The target was a FaeA/PapI family transcriptional regulator from Zhenpiania hominis: MAIKNGDKKKVSKKTEQQLQQILEYMTPDQEYKTSELAEVIGIKASRARVLVNELVKSGKIRASGKNKGRRYKRI

The starting antibody Fv, with each chain numbered sequentially: VH: EVQLVESGGGLVQPGGSLRLSCAASGFTSNYYAMHWVRQAPGKGLEWVAATDTLEDDTTYADSVKGRFTISADTSKNTAYLQMNSLRAEDTAVYYCARSRFGPKVGLQYWGQGTLVTVSS VL: DIQMTQSPSSLSASVGDRVTITCRASQSVRFLLAWYQQKPGKAPKLLIYSYSRLQSGVPSRFSGSRSGTDFTLTISSLQPEDFATYYCQQFKGGSTFGQGTKVEIK

Folding the sequences together gives this model.
């Protein structure tokens, strides 16, 4: 999905690939920290937080826990 | 049906040059981390170089730094290893290998290897 | 370069045995370690990534663990098809392989 209708921004090919790498790395039966996801795909933690938040918003993963205990699971 | 196919190996004299190619097919994305790994006859695996086409980043083993150059042409799904100033100790089967999950996870896909022999 | 030291260099074991292979890193590589199996004349096959996560299609008798800079590959019940050479690979700084462990079936 490269283009969304209305006033939404296009997702760059780089961002799309990074989102796919995160999802393909994750399995539904395990929990992940942002720091692990950032390191395995070779990006900064701040960038990984943005990508992970997009995946939560789109319903592809869900968050649990708070602050340092925050974890993510693939839906 | 993912495939990686190496080519360009052969016999070369010390001090000579060769260029290896790694053609990829069957992958759903052109953004990847590609590695070259070599194995001398009867010996273990030695990592040679990597390129991350997403971050446009390259890294090399100390043993080849300054002599070898890794590159990629994402429009052709092909990676290359330019090998200059070859030495006898560069004799090996050269594999290309690719990670799908990210550059620091592990090499899921491997080619069949291409033999490079550096001999007088 | 980060040095990866595997032990043992070779071992002989019987079908059904528990086999352990160790890699020690010369400095921290955190969780960025993979294990491979290689049979003669073939390219390596990924078994374990991120030191403990099992690659799809790999039998559950294979597992990986870490204690500091020491990493262990375990085969809980050795099978005839597990006769191979095993390598670890770190991805923390550039990349390096261990020197390999040859597993021979008695």
């Amino acid at each position: 999905m490269a283009i969304k209708n209305g006033d939404k921004k296009k997702v760059s090919k780089k961002t799309e690939q990074q989102l796919q790498q995160i999802l393909e790395y994750m399995t539904p039966d395990q929990e992940y920290k942002t720091s692990e996801l950032a390191e395995v795909i070779g990006i900064k933690a701040s960038r990984a937080r943005v990508l992970v938040n997009e995946l939560v918003k789109s319903g592809k993963i869900r968050a649990s826990g708070k602050n340092k205990g925050r974890r993510y699971k693939r839906i | 049906e993912v495939q990686l196919v190496e080519s360009g190996g052969g016999l070369v004299q010390p001090g000579g040059s060769l260029r290896l190619s790694c053609a990829a097919s069957g992958f759903t994305s052109n953004y990847y981390a590609m590695h070259w790994v070599r194995q001398a006859p009867g010996k273990g695996l030695e990592w040679v170089a990597a390129t991350d086409t997403l971050e446009d980043d390259t890294t090399y083993a100390d043993s080849v730094k300054g002599r070898f150059t890794i590159s990629a042409d994402t429009s052709k799904n092909t990676a290359y290893l330019q090998m200059n100033s070859l030495r006898a100790e560069d004799t090996a089967v050269y594999y290309c290998a690719r990670s799908r999950f990210g550059p620091k996870v592990g090499l899921q896909y491997w080619g069949q290897g291409t033999l490079v022999t550096v001999s007088s | 370069d980060i040095q990866m030291t595997q032990s043992p260099s070779s071992l002989s074991a019987s079908v059904g045995d528990r086999v352990t292979i160790t890699c020690r890193a010369s400095q921290s590589v955190r969780f960025l370690l993979a294990w491979y199996q290689q049979k003669p004349g073939k390219a390596p096959k990924l078994l374990i990534y991120s030191y403990s996560r099992l690659q799809s299609g790999v039998p559950s008798r294979f597992s990986g663990s870490r204690s500091g800079t020491d990493f262990t590959l375990t085969i809980s019940s050795l099978q005839p098809e597990d006769f191979a050479t095993y390598y670890c690979q770190q991805f923390k700084g550039g990349s390096t392989f261990g020197q390999g462990t040859k597993v021979e079936i008695k």

All structures here were computed, and every binding outcome was judged from those models rather than measured.

## Mutant 1: light 31 and 32

With light F31D+L32E, predicted binding was greatly reduced. In CDR-L1 of the starting template, Phe31 lay against target Glu36, Glu39 and Val40, and Leu32 against Glu39. The mutant could not be placed reliably, probably because two carboxylates had replaced hydrophobic side chains beside an already acidic helix.

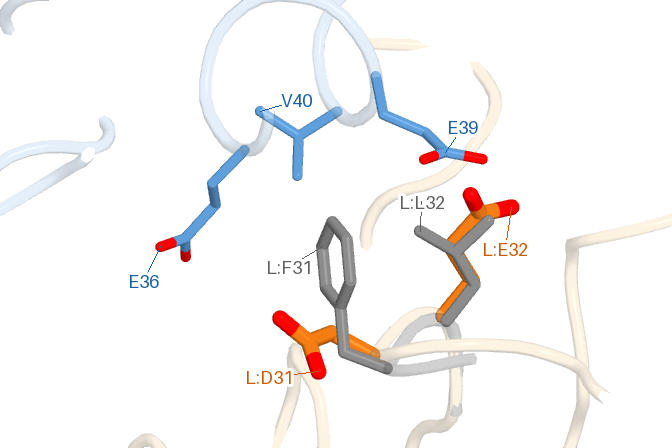
Light F31D+L32E laid onto the earlier pose near target Glu36, Glu39 and Val40, with old side chains gray, new ones orange and target residues blue. Here and below, any dashes link polar atoms that lie close in one sampled model; the text follows the consensus of the predictions, so the two can differ.

## Mutant 2: heavy 31, light 50 and 53

Heavy Y31Q with light S50E+R53F was expected to hurt. Heavy Tyr31 had rested on target Lys13 and Gln17. In CDR-L2, Ser50 and Arg53 had hydrogen-bonded to target Tyr25, and Arg53 had also paired with Glu36. No dependable pose emerged. The added negative charge and lost positive charge may have contributed.

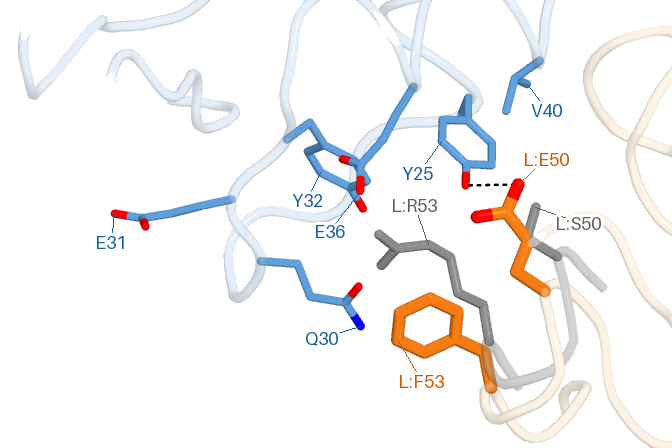
Light S50E+R53F beside target Tyr25, Tyr32 and Glu36.

## Mutant 3: heavy 31

Heavy Y31I improved predicted binding and became the template. In CDR-H1, isoleucine kept none of tyrosine's contacts with target Lys13 and Gln17, so any benefit was presumably indirect. Elsewhere, the heavy Leu54 backbone bonded to target Lys14, heavy Glu55 reached target Ile43, and light Lys92 formed a salt bridge with target Glu39.

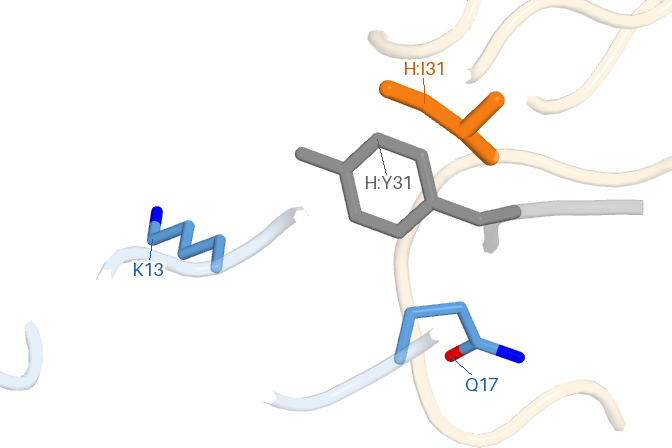
Heavy Y31I near target Lys13 and Gln17.

## Mutant 4: light 31 and 32

Light F31L+L32T left predicted binding essentially unchanged, and neither replacement was kept. Light Leu31 still covered target Glu36, touching Glu39 instead of Val40, while light Thr32 took over the packing on Glu39. These smaller, neutral side chains seemed acceptable where two acids had not been.

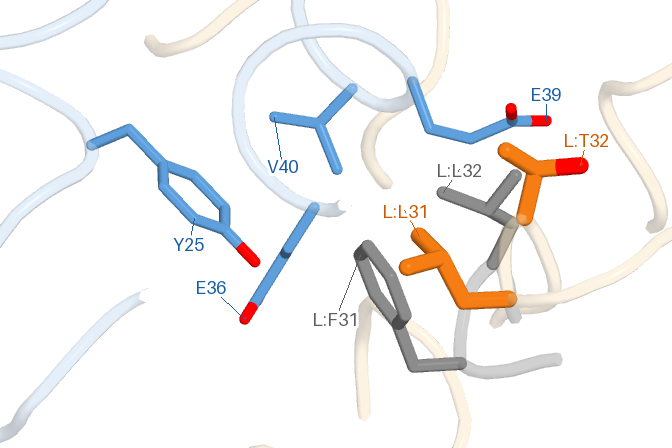
Light F31L+L32T with target Tyr25, Glu36, Glu39 and Val40.

## Mutant 5: light 32

Predicted binding was reduced by light L32N. Asparagine traded leucine's packing on target Glu39 for a hydrogen bond to its backbone. Meanwhile, heavy Pro103 left target Ile41, and heavy Lys104 lost its backbone bond to target Val40. One new polar contact apparently did not make up for a loosened CDR-H3.

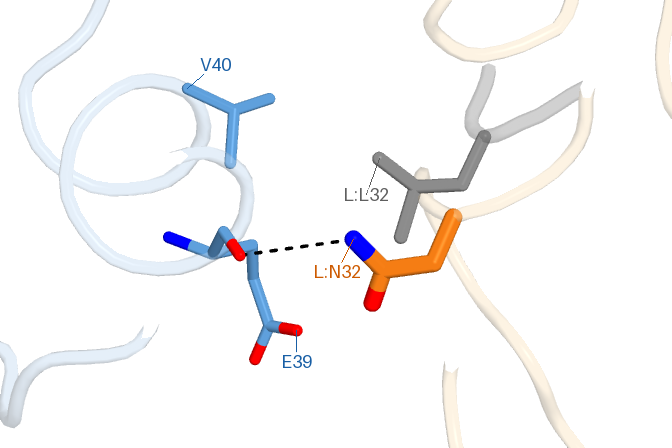
Light L32N beside target Glu39 and Val40.

## Mutant 6: heavy 30 and 31, light 30

Heavy N30S+I31Y with light R30H made little difference to predicted binding, so the template stayed. Heavy Ser30 gave up a marginal contact with target Gln17, while heavy Tyr31 returned to target Lys13 and Gln17. Light His30 replaced arginine's salt bridge to target Glu39 with a hydrogen bond and packing. Gains and losses may have cancelled.

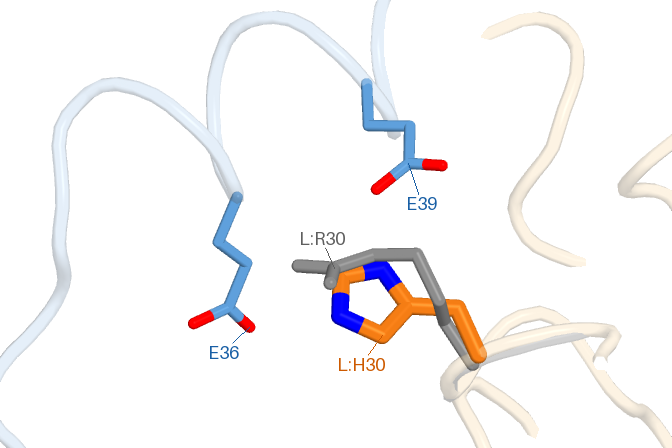
Light R30H near target Glu36 and Glu39.

## Mutant 7: heavy 31 and 105

Heavy I31F+V105I was expected to hurt. Heavy Phe31 only grazed target Gln17, and Ile105 in CDR-H3 met the same target residues as valine, Tyr25 and Val40. The contacts did not explain the decline, though the extra methylene may have crowded that site.

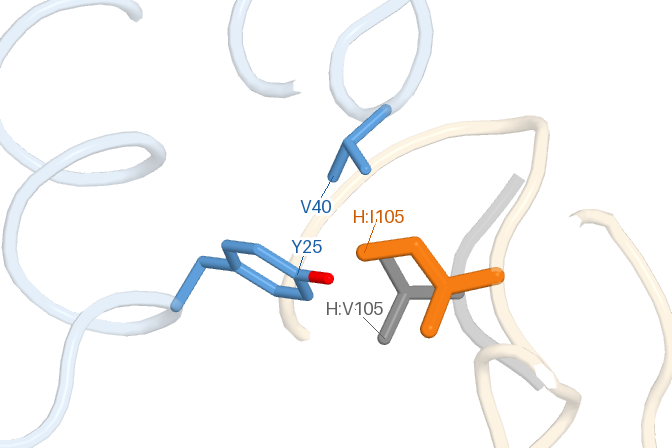
Heavy V105I against target Tyr25 and Val40.

## Mutant 8: heavy 52

Heavy D52G reduced predicted binding. The aspartate in CDR-H2 had only brushed target Ile41 and Gly42, and glycine made no lasting contact. However, heavy Leu54 lost its bond to target Lys14, and heavy Glu55 lost its bonds to Lys14 and Gln18. This suggested that heavy Asp52 held the loop in shape for its neighbours.

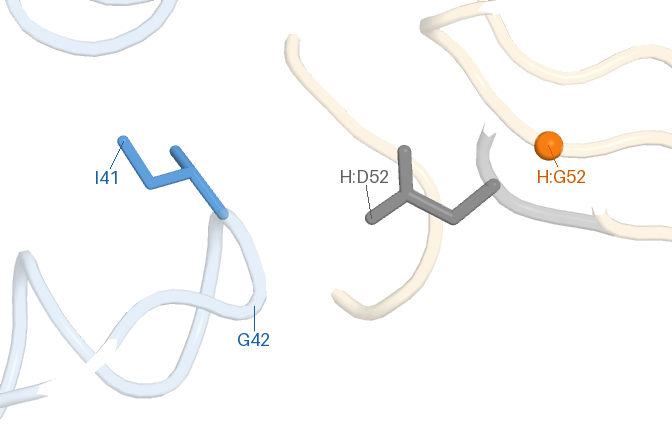
Heavy D52G near target Ile41 and Gly42.

## Mutant 9: heavy 54 and 101

For heavy L54F+F101Q, predicted binding fell. Heavy Phe54 lay on target Gln17 and Gln18 but lost leucine's hold on Lys14. Heavy Gln101 packed along target Gln21, Glu24 and Tyr25, bonding to the Glu24 backbone in place of the earlier bond to Gln21. CDR-H3 also released contacts with target Val40 and Ile41. Either replacement could have caused the shift.

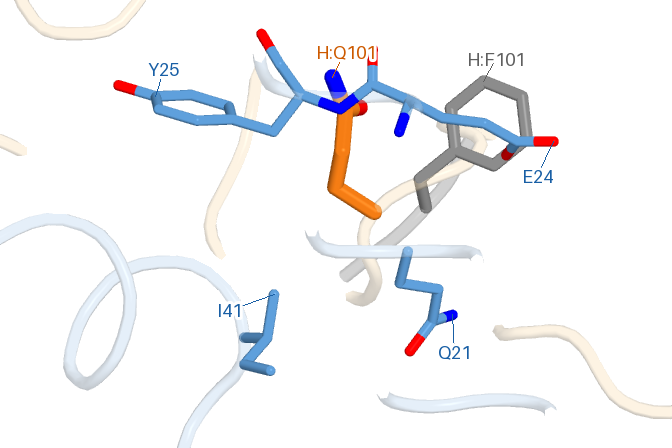
Heavy F101Q among target Gln21, Glu24, Tyr25 and Ile41.

## Mutant 10: heavy 55

Heavy E55D was expected to hurt. Glutamate had formed a salt bridge with target Lys14, hydrogen-bonded to Gln18 and touched Ile43. Aspartate kept none of these, and heavy Leu54 also left target Lys14. Retaining the charge was not enough, perhaps because the shorter acid could not reach the same partners.

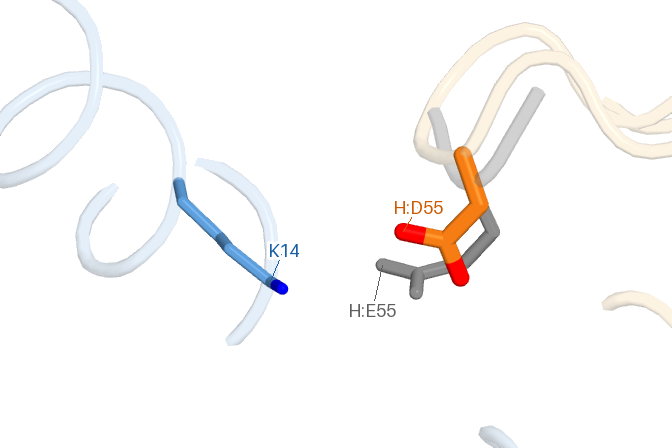
Heavy E55D near target Lys14, with the old binder laid onto the new pose.

## Mutant 11: light 32

Light L32F sharply reduced predicted binding. Leucine had fitted against target Glu39, whereas the phenylalanine mutant had no well-defined placement. A rigid ring was probably too bulky for this position.

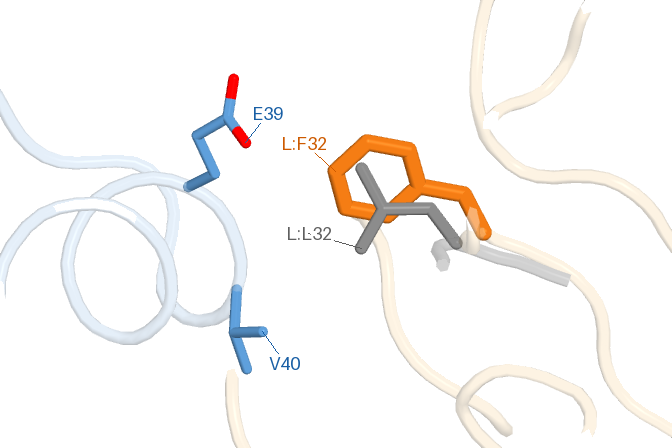
Light L32F near target Glu39 and Val40.

## Mutant 12: light 50

Predicted binding was about the same with light S50A, which was not adopted. Serine had packed against target Tyr25 and hydrogen-bonded to it, while alanine made only glancing contact. The hydroxyl therefore seemed dispensable: a modelled hydrogen bond need not contribute much.

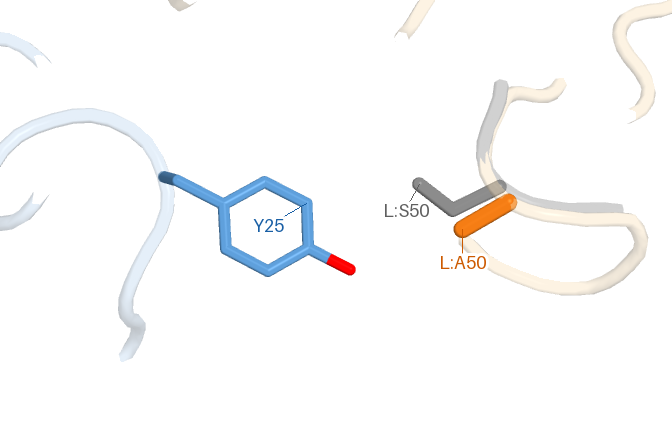
Light S50A beside target Tyr25.

## Mutant 13: heavy 31 and 104

Heavy I31F+K104R had no clear effect on predicted binding and was set aside. Heavy Phe31, like isoleucine, stayed off the target. Heavy Arg104 preserved lysine's packing and backbone-to-backbone bond with target Val40, as might be expected of a similar side chain and a main-chain bond. The neutral result cast suspicion on V105I in mutant 7, without isolating it.

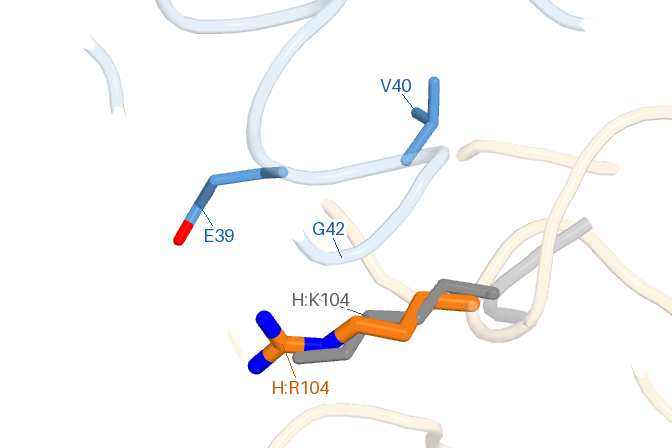
Heavy K104R with target Glu39, Val40 and Gly42.

## Mutant 14: heavy 31, light 49

Heavy I31Y with light Y49I was expected to help, and both entered the template. Heavy Tyr31 again covered target Lys13 and Gln17, and heavy Ser29 regained its hydrogen bond to Gln17. In the light framework, Ile49 packed on target Tyr25 as tyrosine had. Since removing heavy Tyr31 had earlier been favorable, Y49I or the combination may have mattered, but neither explanation was isolated.

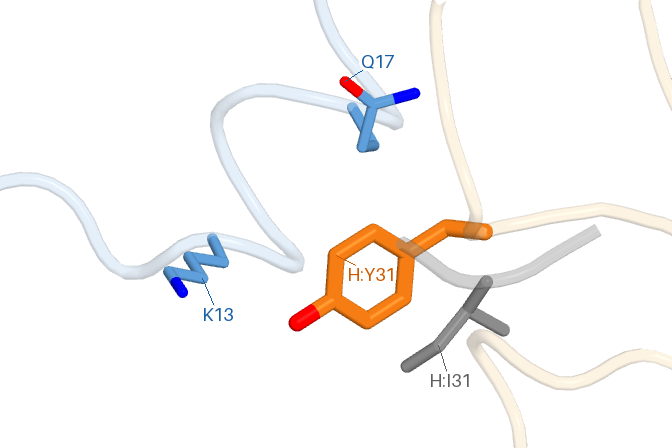
Heavy I31Y beside target Lys13 and Gln17.

## Mutant 15: heavy 100, light 53

With heavy R100Y and light R53F, predicted binding dropped steeply. Heavy Tyr100 bonded to and packed on target Gln21 and Glu24, where arginine now made little contact. Light Phe53 touched target Tyr25 and Thr27 but lost arginine's bond to the Tyr25 backbone. Farther away, heavy Glu55 lost its bonds to target Lys14 and Gln18. Removing two positive charges near an acidic surface may have outweighed the new contacts.

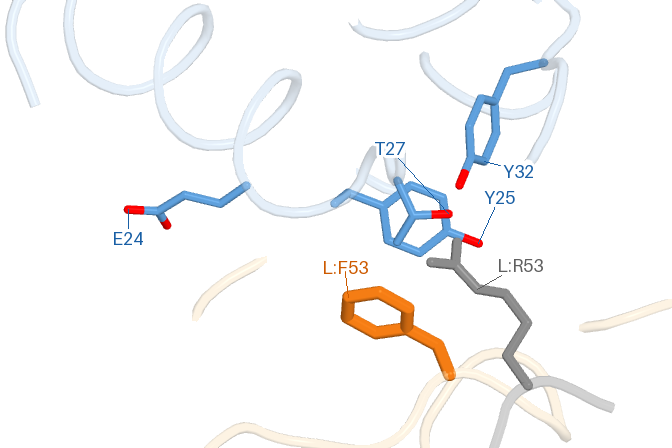
Light R53F with target Glu24, Tyr25, Thr27 and Tyr32.

## Mutant 16: light 32 and 92

Light L32F+K92A reduced predicted binding. This time light Phe32 did settle on target Glu39, while Ala92 in CDR-L3 gave up lysine's slight contact there. Heavy Lys104 lost its backbone bond to target Val40, as it had with L32N. The result again fitted a poorly accommodated ring, although K92A could have contributed.

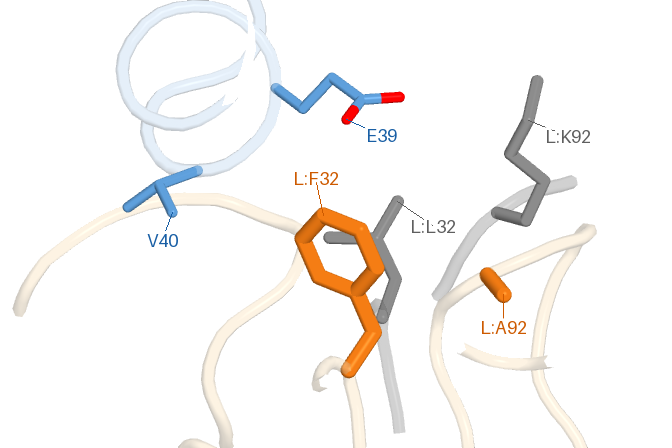
Light L32F+K92A near target Glu39 and Val40.

## Mutant 17: light 30

Predicted binding was improved by light R30H, which was carried forward. Histidine kept the packing on target Glu39 and exchanged the salt bridge for a hydrogen bond, while heavy Lys104 gained packing on target Val40. The compact ring may have fitted better than flexible arginine. In mutant 6, different companions and a different template had accompanied the same replacement, with no net gain.

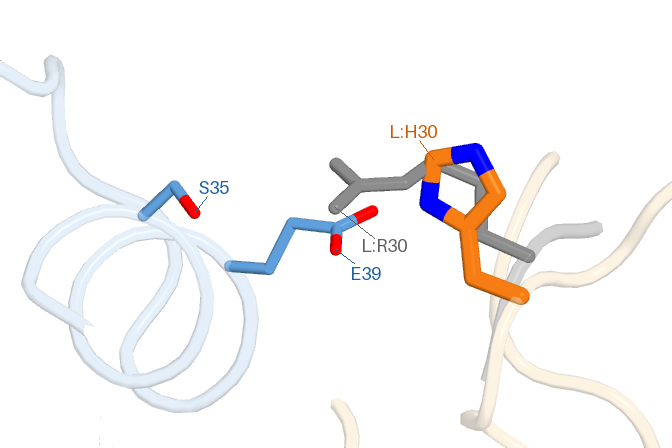
Light R30H beside target Ser35 and Glu39.

## Mutant 18: heavy 32, 55 and 105

Heavy Y32G+E55N+V105T was expected to help and became the template. Heavy Gly32 just reached target Gln21, and removing its ring may have freed heavy Tyr31, which moved from target Lys13 onto Gln20, Gln21 and Glu24. Heavy Asn55 lost the salt bridge to target Lys14 but bonded to Gln18 and the Ile41 backbone. Unlike the similarly sized aspartate, its amide could donate hydrogen bonds. Heavy Thr105 retained valine's shape and its packing on target Tyr25 and Val40. No single replacement could be credited.

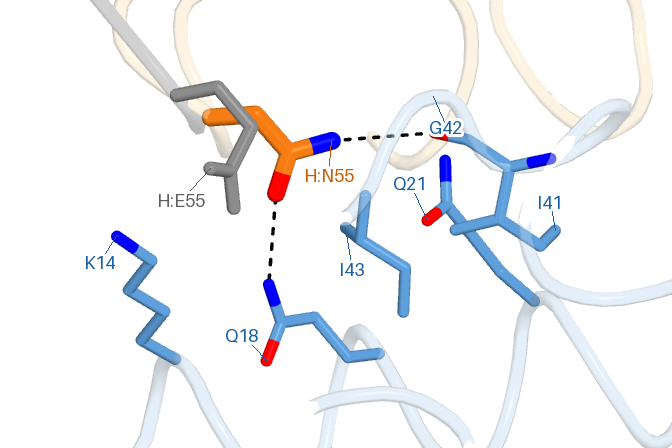
Heavy E55N among target Lys14, Gln18, Gln21, Ile41, Gly42 and Ile43.

## What this target wanted from a binder

Mutant 18 was the best design overall, with a confidently modelled interface and predicted binding far above the start. It carried heavy Y32G+E55N+V105T and light R30H+Y49I: VH: EVQLVESGGGLVQPGGSLRLSCAASGFTSNYGAMHWVRQAPGKGLEWVAATDTLNDDTTYADSVKGRFTISADTSKNTAYLQMNSLRAEDTAVYYCARSRFGPKTGLQYWGQGTLVTVSS VL: DIQMTQSPSSLSASVGDRVTITCRASQSVHFLLAWYQQKPGKAPKLLIISYSRLQSGVPSRFSGSRSGTDFTLTISSLQPEDFATYYCQQFKGGSTFGQGTKVEIK

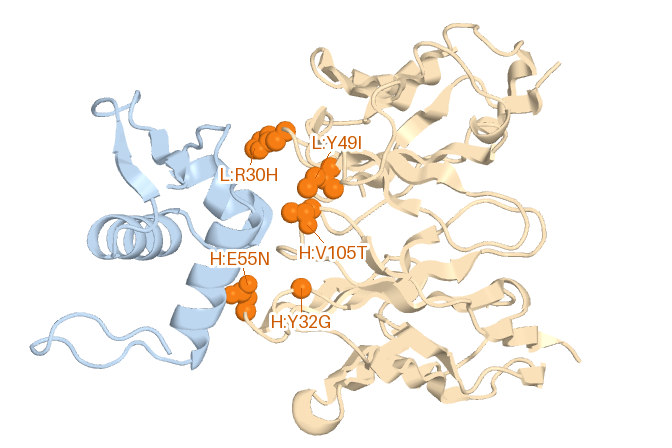
The final complex, with the target pale blue, the binder pale orange and side chains differing from the start as orange spheres.

Along the target helix from Lys14 to Tyr25, the predictions favored packing by heavy Tyr31, Leu54 and Phe101, although Tyr31 was dispensable in an earlier template. They also favored a residue at heavy 55 able to bond to target Gln18, either glutamate or, in the final combination, asparagine, with heavy Asp52 apparently supporting the loop.

Around target Tyr25, Val40 and Ile41, the favored arrangement used heavy Pro103, the backbone bond from heavy 104, and a small branched residue at heavy 105. Light Arg53 bonded to the target Tyr25 backbone, and both mutants lacking it fared worse, though neither changed it alone. At acidic target Glu36 and Glu39, the predictions favored light His30, hydrophobic packing from light 31, a modest side chain such as leucine at light 32, and light Lys92 as a counter-charge.

They disfavored paired acids in CDR-L1, phenylalanine or asparagine at light 32, glycine at heavy 52 and aspartate at heavy 55. Several of these replacements disturbed contacts beyond their own position, so a promising new contact had to be weighed against what the other loops lost.